# Minibinder substitutions against a bacterial DUF1877 family protein

Target sequence: MTGPSPTTLIVETTADEEPPDFLGDTSDIVYFISFAHAERYGTDHPLAKAAAILKRQLHVNLSPLLNFADARTENEEEERLLERLWQDAGPLAEAARTAAEAIEGTLELRELTSAFPELPQRLRELADIAYWAAERGARVRLTYVI

Starting minibinder: SGLNPSESKVQLFKVLAKILVHADKQGDIKMASSAAKALLNLSEDIEPDPEIEEFMGRAQAFLDKYVNQ

Folding the sequences together gives this model.
């Protein structure tokens, strides 16, 4: 690996201990969240279509996943924005786990996400991190680096 | 807690713009095209400012290059 840093999801917790790690590249999650968020503006991307199915047909609450921003801040306003991103870990864990299970168990979702083969496993790992934080009464924050 | 709708829309614009730039640098034409199209769709709902207009121009130029030859 000799190029620029890869697109990365960063999960922070308020716990004093180190959480479990992702076991691989997290770029698929960053793309999923971004195009899931873009879905309501008429975006025609397979991940946006997958998010629409998850929300409307399978009733998965994706809102905790869509709550993210750039980890790199340039001013106090952006720093204050990041402080508003701390969220309860339980709902995030349930959203990630449920999304992963639905993608793995639904043929149409597997087809729509086929270009992002690591996505279900990364979502399960995100759920593991969030569940770990919830067990400790800790909160979580999602940020990205691109 | 959380972002209001206006802040959320700005953050979506930012991530899509960064995806476009990164994918273009990596030669990932499909991802760059997808991000560019999403940015143009999003712009119909955003109040323009010079920074947004600059990135919209970059997105349109990208699509013109690969769609229009």
């Amino acid at each position: 690996m000799t190029g620029p840093s890869p697109t990365t999801l960063i999960v922070e917790t308020t716990a004093d201990e180190e959480p479990p790690d992702f076991l691989g590249d997290t770029s698929d999650i960053v793309y999923f969240i971004s195009f899931a968020h873009a879905e309501r503006y008429g975006t025609d991307h397979p991940l946006a279509k997958a998010a629409a199915i998850l929300k409307r047909q399978l009733h998965v609450n994706l809102s905790p996943l869509l709550n993210f921003a750039d980890a790199r801040t340039e001013n106090e306003e952006e720093e204050r924005l990041l402080e508003r991103l701390w969220q309860d870990a339980g709902p995030l864990a349930e959203a990630a786990r449920t999304a992963a299970e639905a993608i793995e168990g639904t043929l149409e979702l597997r087809e729509l996400t086929s270009a992002f083969p690591e996505l279900p496993q990364r979502l399960r790992e995100l759920a593991d991190i969030a569940y770990w934080a919830a067990e400790r009464g800790a909160r979580v924050r999602l940020t990205y680096v691109i | 807690s959380g972002l209001n709708p206006s802040e959320s829309k700005v953050q979506l614009f930012k991530v899509l713009a960064k995806i476009l730039v990164h994918a273009d640098k990596q030669g990932d034409i499909k991802m760059a095209s997808s991000a560019a199209k999403a940015l143009l769709n999003l712009s119909e709902d955003i109040e323009p400012d010079p920074e947004i207009e600059e990135f919209m121009g970059r997105a349109q130029a990208f699509l013109d290059k690969y769609v229009n030859q």

All structures here are computed, and every change in binding reflects a model's prediction for the interface rather than a measurement.

## Helix 1 and its neighbours

The first mutant pairs S1Q with V15S. Binder Ser1 grazes target Arg84, while Val15 rests on the target's Ser34 and Tyr144. It would seem that the pair lowers predicted affinity. Gln1 only brushes target Arg139, and Ser15 hydrogen-bonds to both of valine's partners, perhaps poor compensation for lost nonpolar bulk.

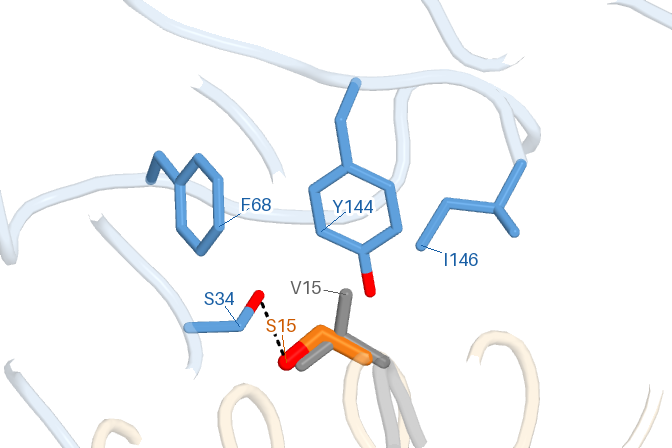
V15S near target Ser34 and Tyr144, with the old side chain gray, the new one orange and target residues blue. The close-ups each come from a single predicted structure, whose polar contacts are dashed; a bond that most other predictions lack is treated as absent in the text.

L16V and D45F replace residues lying against target Phe35 and Tyr41, respectively. Predicted binding is preserved, and the parent sequence stays. Val16 has no stable contact and Phe45 still meets Tyr41, suggesting that leucine's contact with Phe35 is dispensable.

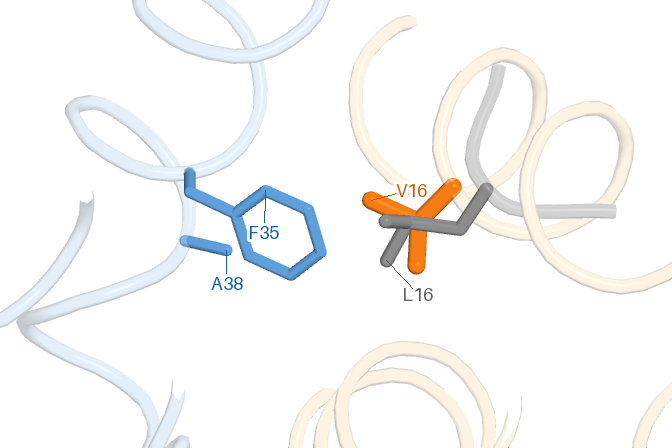
L16V beside target Phe35 and Ala38.

Q11S and L12F alter a glutamine touching target Leu81 and a leucine nestled among target His37, Ala38 and Tyr41. The predicted verdict is an impaired binder. Ser11 leaves Leu81, Phe12 additionally reaches target Ser34, and binder Ser8 loses its hydrogen bond to His37. Lost packing or crowding could be responsible.

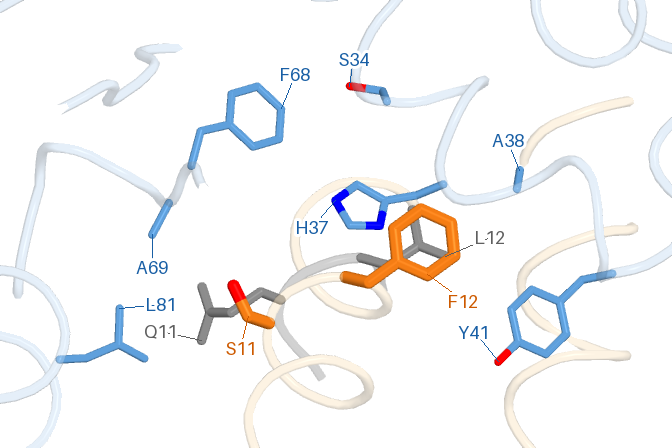
L12F and Q11S with target His37, Tyr41 and Leu81.

G2D changes a glycine whose backbone bonds to target Arg84, and V15F enlarges the valine against target Tyr144. Predicted binding strength is far lower than for the parent sequence. Asp2 retains a bond to Arg84, while Phe15 extends to target Val30, Phe68 and Ile146. The Ser8 bond to target His37 disappears, so the ring may be displacing the helix.

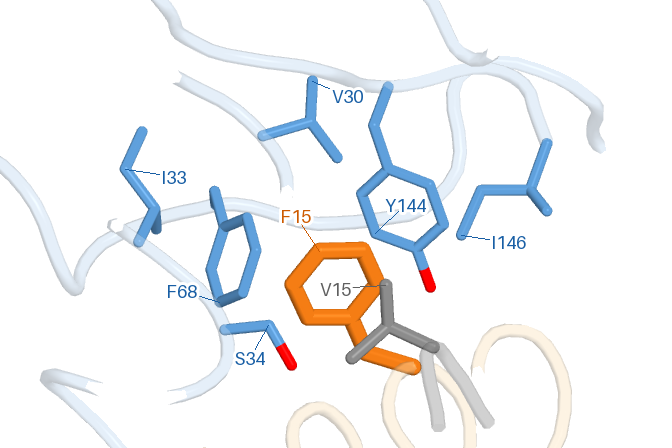
V15F among target Val30, Ser34, Phe68 and Tyr144.

H22K and L42V replace residues packed against target Ile146 and Tyr41, respectively. For predicted binding, the combination is beneficial, and it becomes the parent sequence. Lys22 keeps Ile146 and adds hydrogen bonds to target Thr7 and the Ser5 backbone, while Val42 stays on Tyr41. Lysine's reach or valine's compactness could explain the gain.

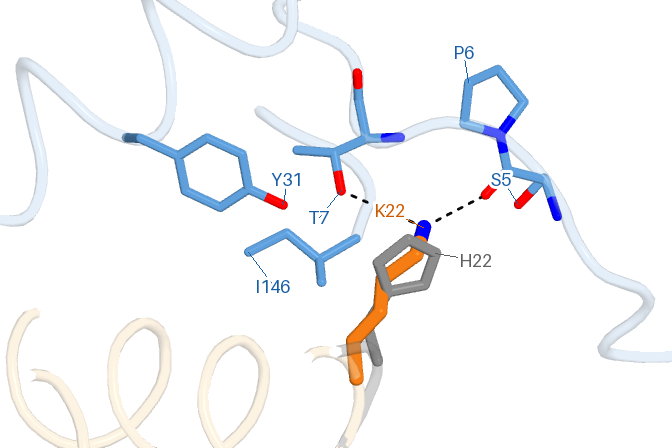
H22K near target Ser5, Thr7 and Ile146.

E7K reverses a charge paired with target Arg84, and L16Y enlarges a leucine that now just skims target Phe35 and Ala38. Modelled binding is far worse than the parent's. Lys7 finds target Glu77 but sits near the positive Arg84. Tyr16 bonds to the target backbone at Ser34 and Ala38, while binder Leu12 loses packing. Repulsion and crowding are both plausible.

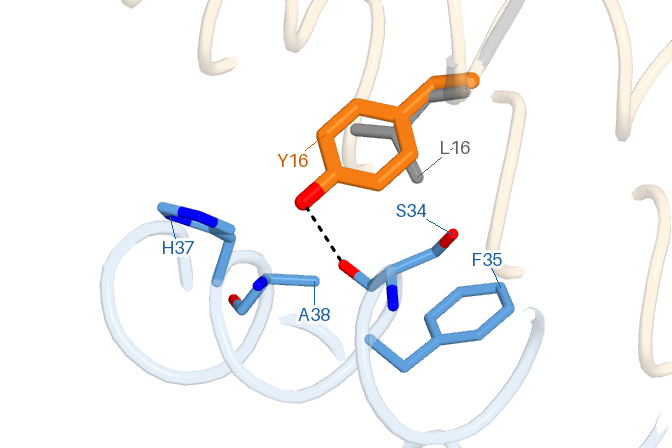
L16Y beside target Ser34 and Ala38.

L12S shortens the leucine on target His37, Ala38 and Tyr41, while V15W enlarges the valine on target Ser34, Phe68 and Tyr144. Predicted affinity falls sharply. Ser12 keeps only His37, and Trp15 spreads to target Val30 and Ile146. This probably leaves one site underfilled and the other overfilled.

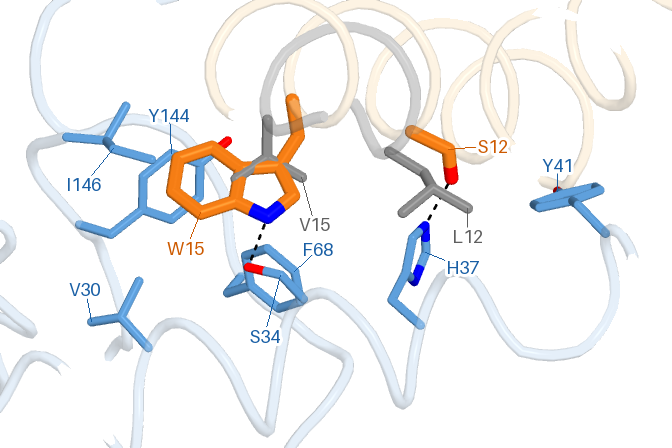
V15W and L12S with target His37, Phe68 and Tyr144.

## Both helices around target Tyr41

K37M removes a salt bridge to target Asp44, and A38L enlarges an alanine with only glancing contact to the target's Ala38 and Thr43. The mutant's predicted binding is preserved, and it is not kept. Met37 hardly meets Asp44, but Leu38 fits against target Phe35, Ala38, Tyr41 and Gly42, possibly offsetting the lost bridge.

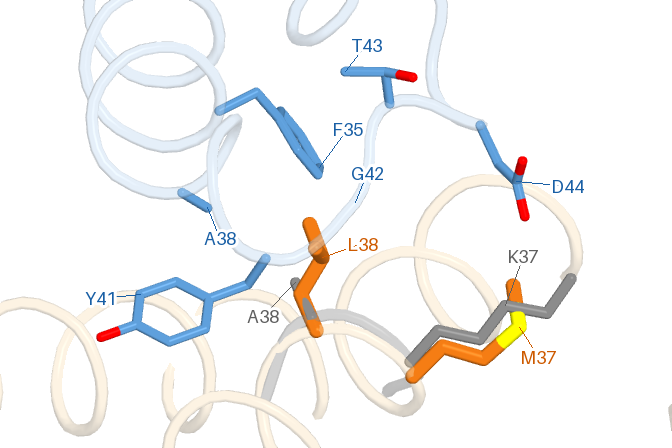
A38L and K37M with target Phe35, Tyr41 and Asp44.

E7W replaces the partner of target Arg84, and L12S again shortens the leucine on target His37, Ala38 and Tyr41. The model's verdict is an impaired binder. Trp7 settles on target Leu81, which binder Leu3 and Gln11 vacate, and Ser12 bonds to His37 but loses Ala38. The ring seems to displace existing contacts while forfeiting the salt bridge.

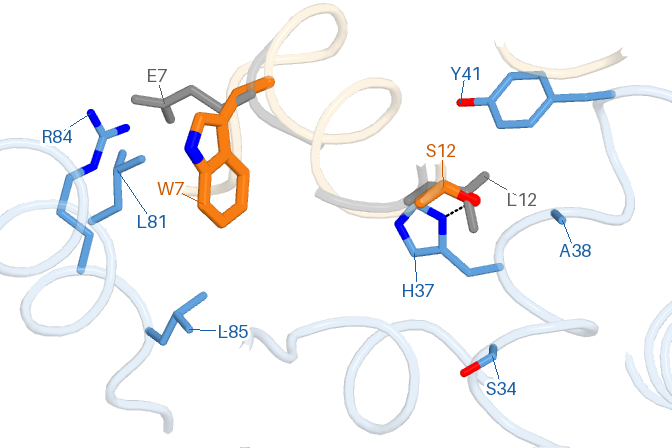
L12S and E7W with target His37, Leu81 and Arg84.

S8R replaces the serine bonded to target His37, and V15Y the valine beside target Phe68 and Tyr144. Computed binding strength is far below the parent's. Arg8 scarcely reaches His37, which bonds to Tyr15 instead. Every aromatic at binder position 15 accompanies a large loss, suggesting limited room, although none is tested alone.

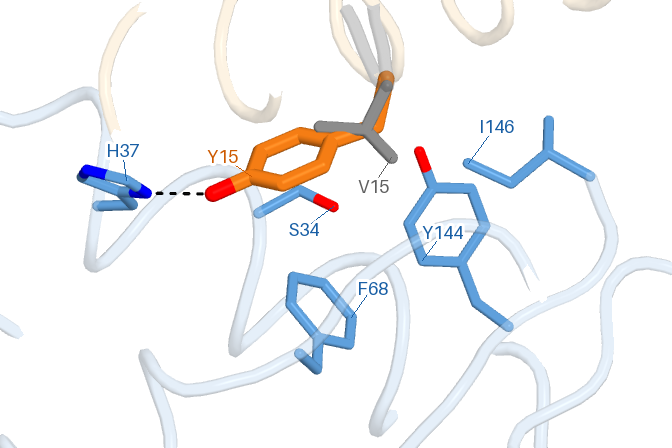
V15Y among target His37, Phe68 and Tyr144.

L12N makes the residue on target His37, Ala38 and Tyr41 polar, and K14N removes a salt bridge to target Glu78. For predicted binding, the pair is neutral and is not retained. Asn14 merely brushes target Tyr144. Asn12 keeps all of leucine's partners and bonds to the target backbone at Ser34 and Ala38, so size may matter more here than hydrophobicity.

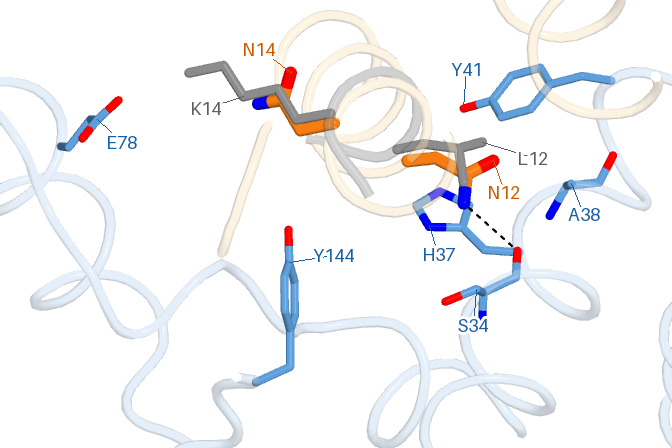
L12N and K14N with target His37, Tyr41 and Glu78.

A35E changes an alanine at the edge of target Phe35, and N41D an asparagine bonded to the backbone of target Tyr41 and Gly42. Predicted binding is far worse than the parent's. Glu35 brings charge against the Phe35 ring, and Asp41 trades the backbone bonds for one to target Thr43. Both could be costly, since aspartate lacks asparagine's hydrogen-bond donor.

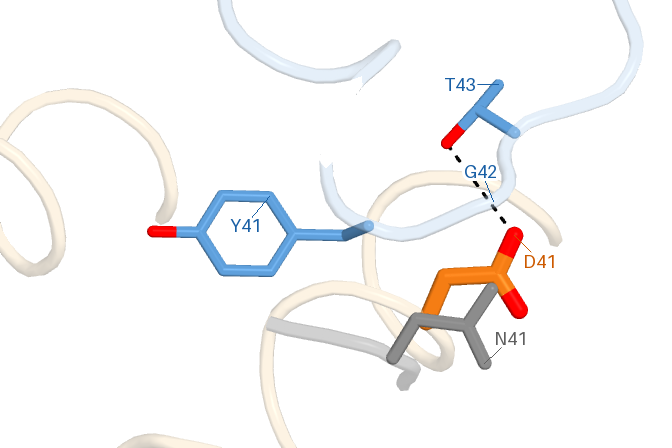
N41D beside target Tyr41, Gly42 and Thr43.

## The target's terminal segments

K22H reverts the lysine bonded to target Ser5 and Thr7, while M56V changes a residue without lasting target contact. This seems to leave predicted affinity where it was, and the parent stays. His22 keeps only target Ile146. The lysine's bonds therefore look optional, hinting that L42V contributed to the earlier gain.

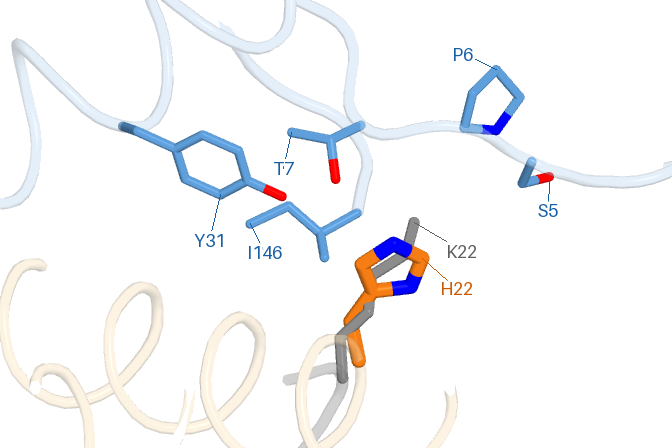
K22H near target Ser5, Thr7 and Ile146.

K14S removes the bridge to target Glu78, and K22R lengthens the residue on target Ser5, Thr7 and Ile146. Modelled binding is preserved, and neither is adopted. Ser14 grazes target Tyr144, while Arg22 keeps lysine's contacts and adds target Pro6. The Glu78 bridge again appears expendable.

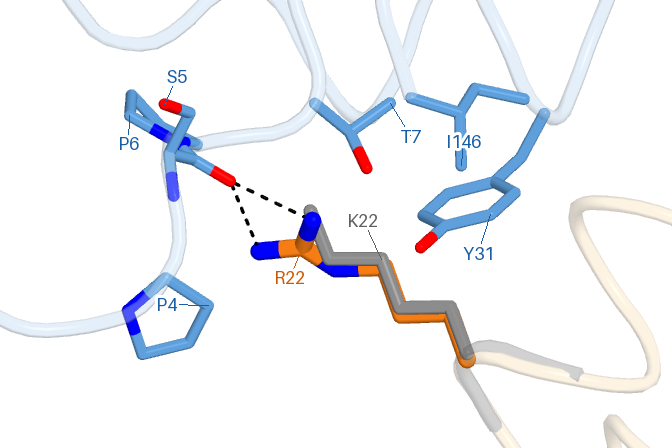
K22R with target Ser5, Pro6 and Thr7.

## Target Tyr144 and the loop around Thr43

V15T alters the valine on target Ser34, Phe68 and Tyr144. With it, S34G removes a binder serine touching target Phe35 and His45 and bonded to Asp44. The predicted verdict is an improved binder, which becomes the parent sequence. Thr15 packs against and hydrogen-bonds to Tyr144, keeping the branched shape that serine lacks. Gly34 makes a backbone bond to target Thr43, and binder Lys30 gains target Pro46, perhaps because helix 2 can approach more closely.

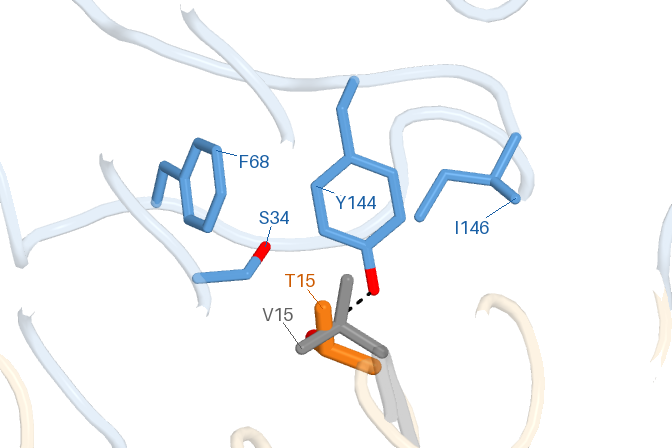
V15T beside target Ser34, Phe68 and Tyr144.

S8G removes the hydroxyl bonded to target His37, and V42L restores leucine against target Tyr41. Predicted binding strength is lower than the parent's. Gly8 barely meets His37. Leu42 still touches Tyr41, but binder Lys9 loses that ring and Asn41 its bond to target Gly42. The missing hydroxyl or the larger leucine could be responsible.

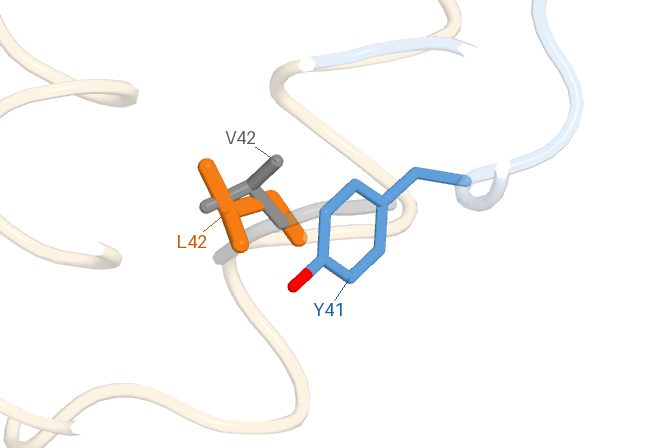
V42L against target Tyr41.

## Helix 3 and the helix 2 face

F55Y and R58K change helix 3 residues with no persistent target contact. For predicted binding, they are neutral and are left out. Neither new side chain engages the target, as might be expected of conservative substitutions away from the interface.

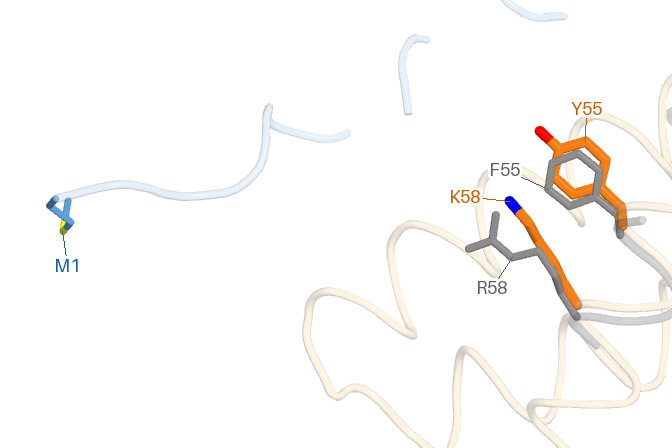
F55Y and R58K, shown with target Met1.

G34S restores serine where glycine bonds to target Thr43, and P48L replaces a loop proline outside the interface. Modelled binding is worse than the parent's. Leu48 makes no stable contact. Ser34 of the binder leans on target Phe35, and the Thr43 bond and Pro46 contact vanish. This supports glycine, though losing proline could also loosen the binder's loop.

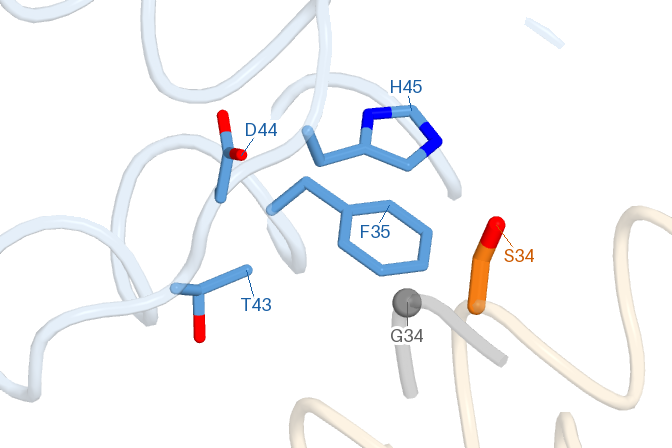
G34S near target Phe35, Thr43 and Asp44.

L16I changes the leucine on target Ala38, and K37L the lysine bridged to target Asp44. It would seem that the pair lowers predicted affinity. Ile16 shifts to target Ser34, and Leu37 to target Thr43. Since other substitutions at both positions were tolerated, the contacts do not settle the cause.

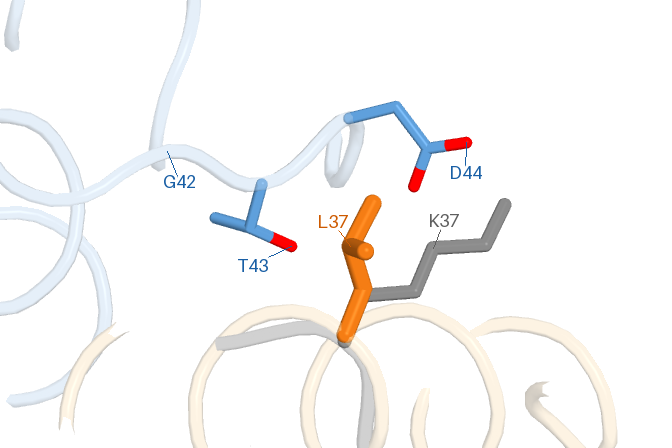
K37L beside target Thr43 and Asp44.

## What the predictions favor

The best design carries V15T, H22K, S34G and L42V, and has a confidently modelled interface with far better predicted binding than the start.

Final sequence: SGLNPSESKVQLFKTLAKILVKADKQGDIKMASGAAKALLNVSEDIEPDPEIEEFMGRAQAFLDKYVNQ

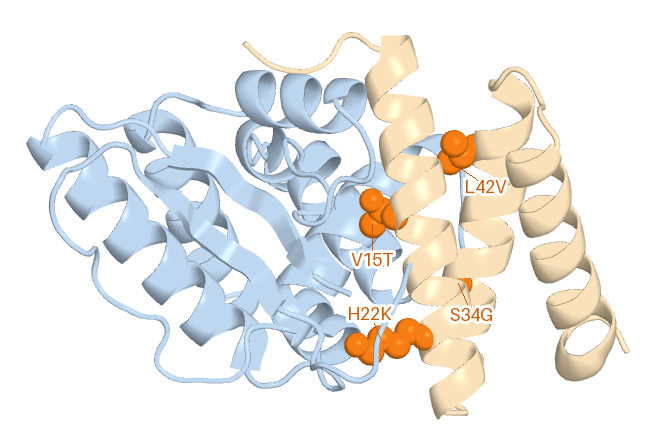
The final complex, with the target pale blue, the binder pale orange and side chains that differ from the start as orange spheres.

Because substitutions come in pairs, individual preferences remain inferences. On helix 1, the predictions favor a small branched residue at position 15, with threonine able to bond to target Tyr144. Position 12 suits a leucine-sized side chain against target His37, Ala38 and Tyr41. They also favor keeping Glu7 opposite target Arg84, Ser8 at target His37 and Gln11 on target Leu81. Binder Leu3, Lys18, Ile19 and Met31 supply further contacts but are never varied.

On helix 2, the predictions favor Gly34 near target Thr43, Asn41 bonding to the target backbone and compact Val42 on target Tyr41. Positions 14 and 22 look tolerant. They disfavor aromatics at 12, 15 and 16, serine at 12 or 15, a positive charge at 7, and acids introduced together at 35 and 41.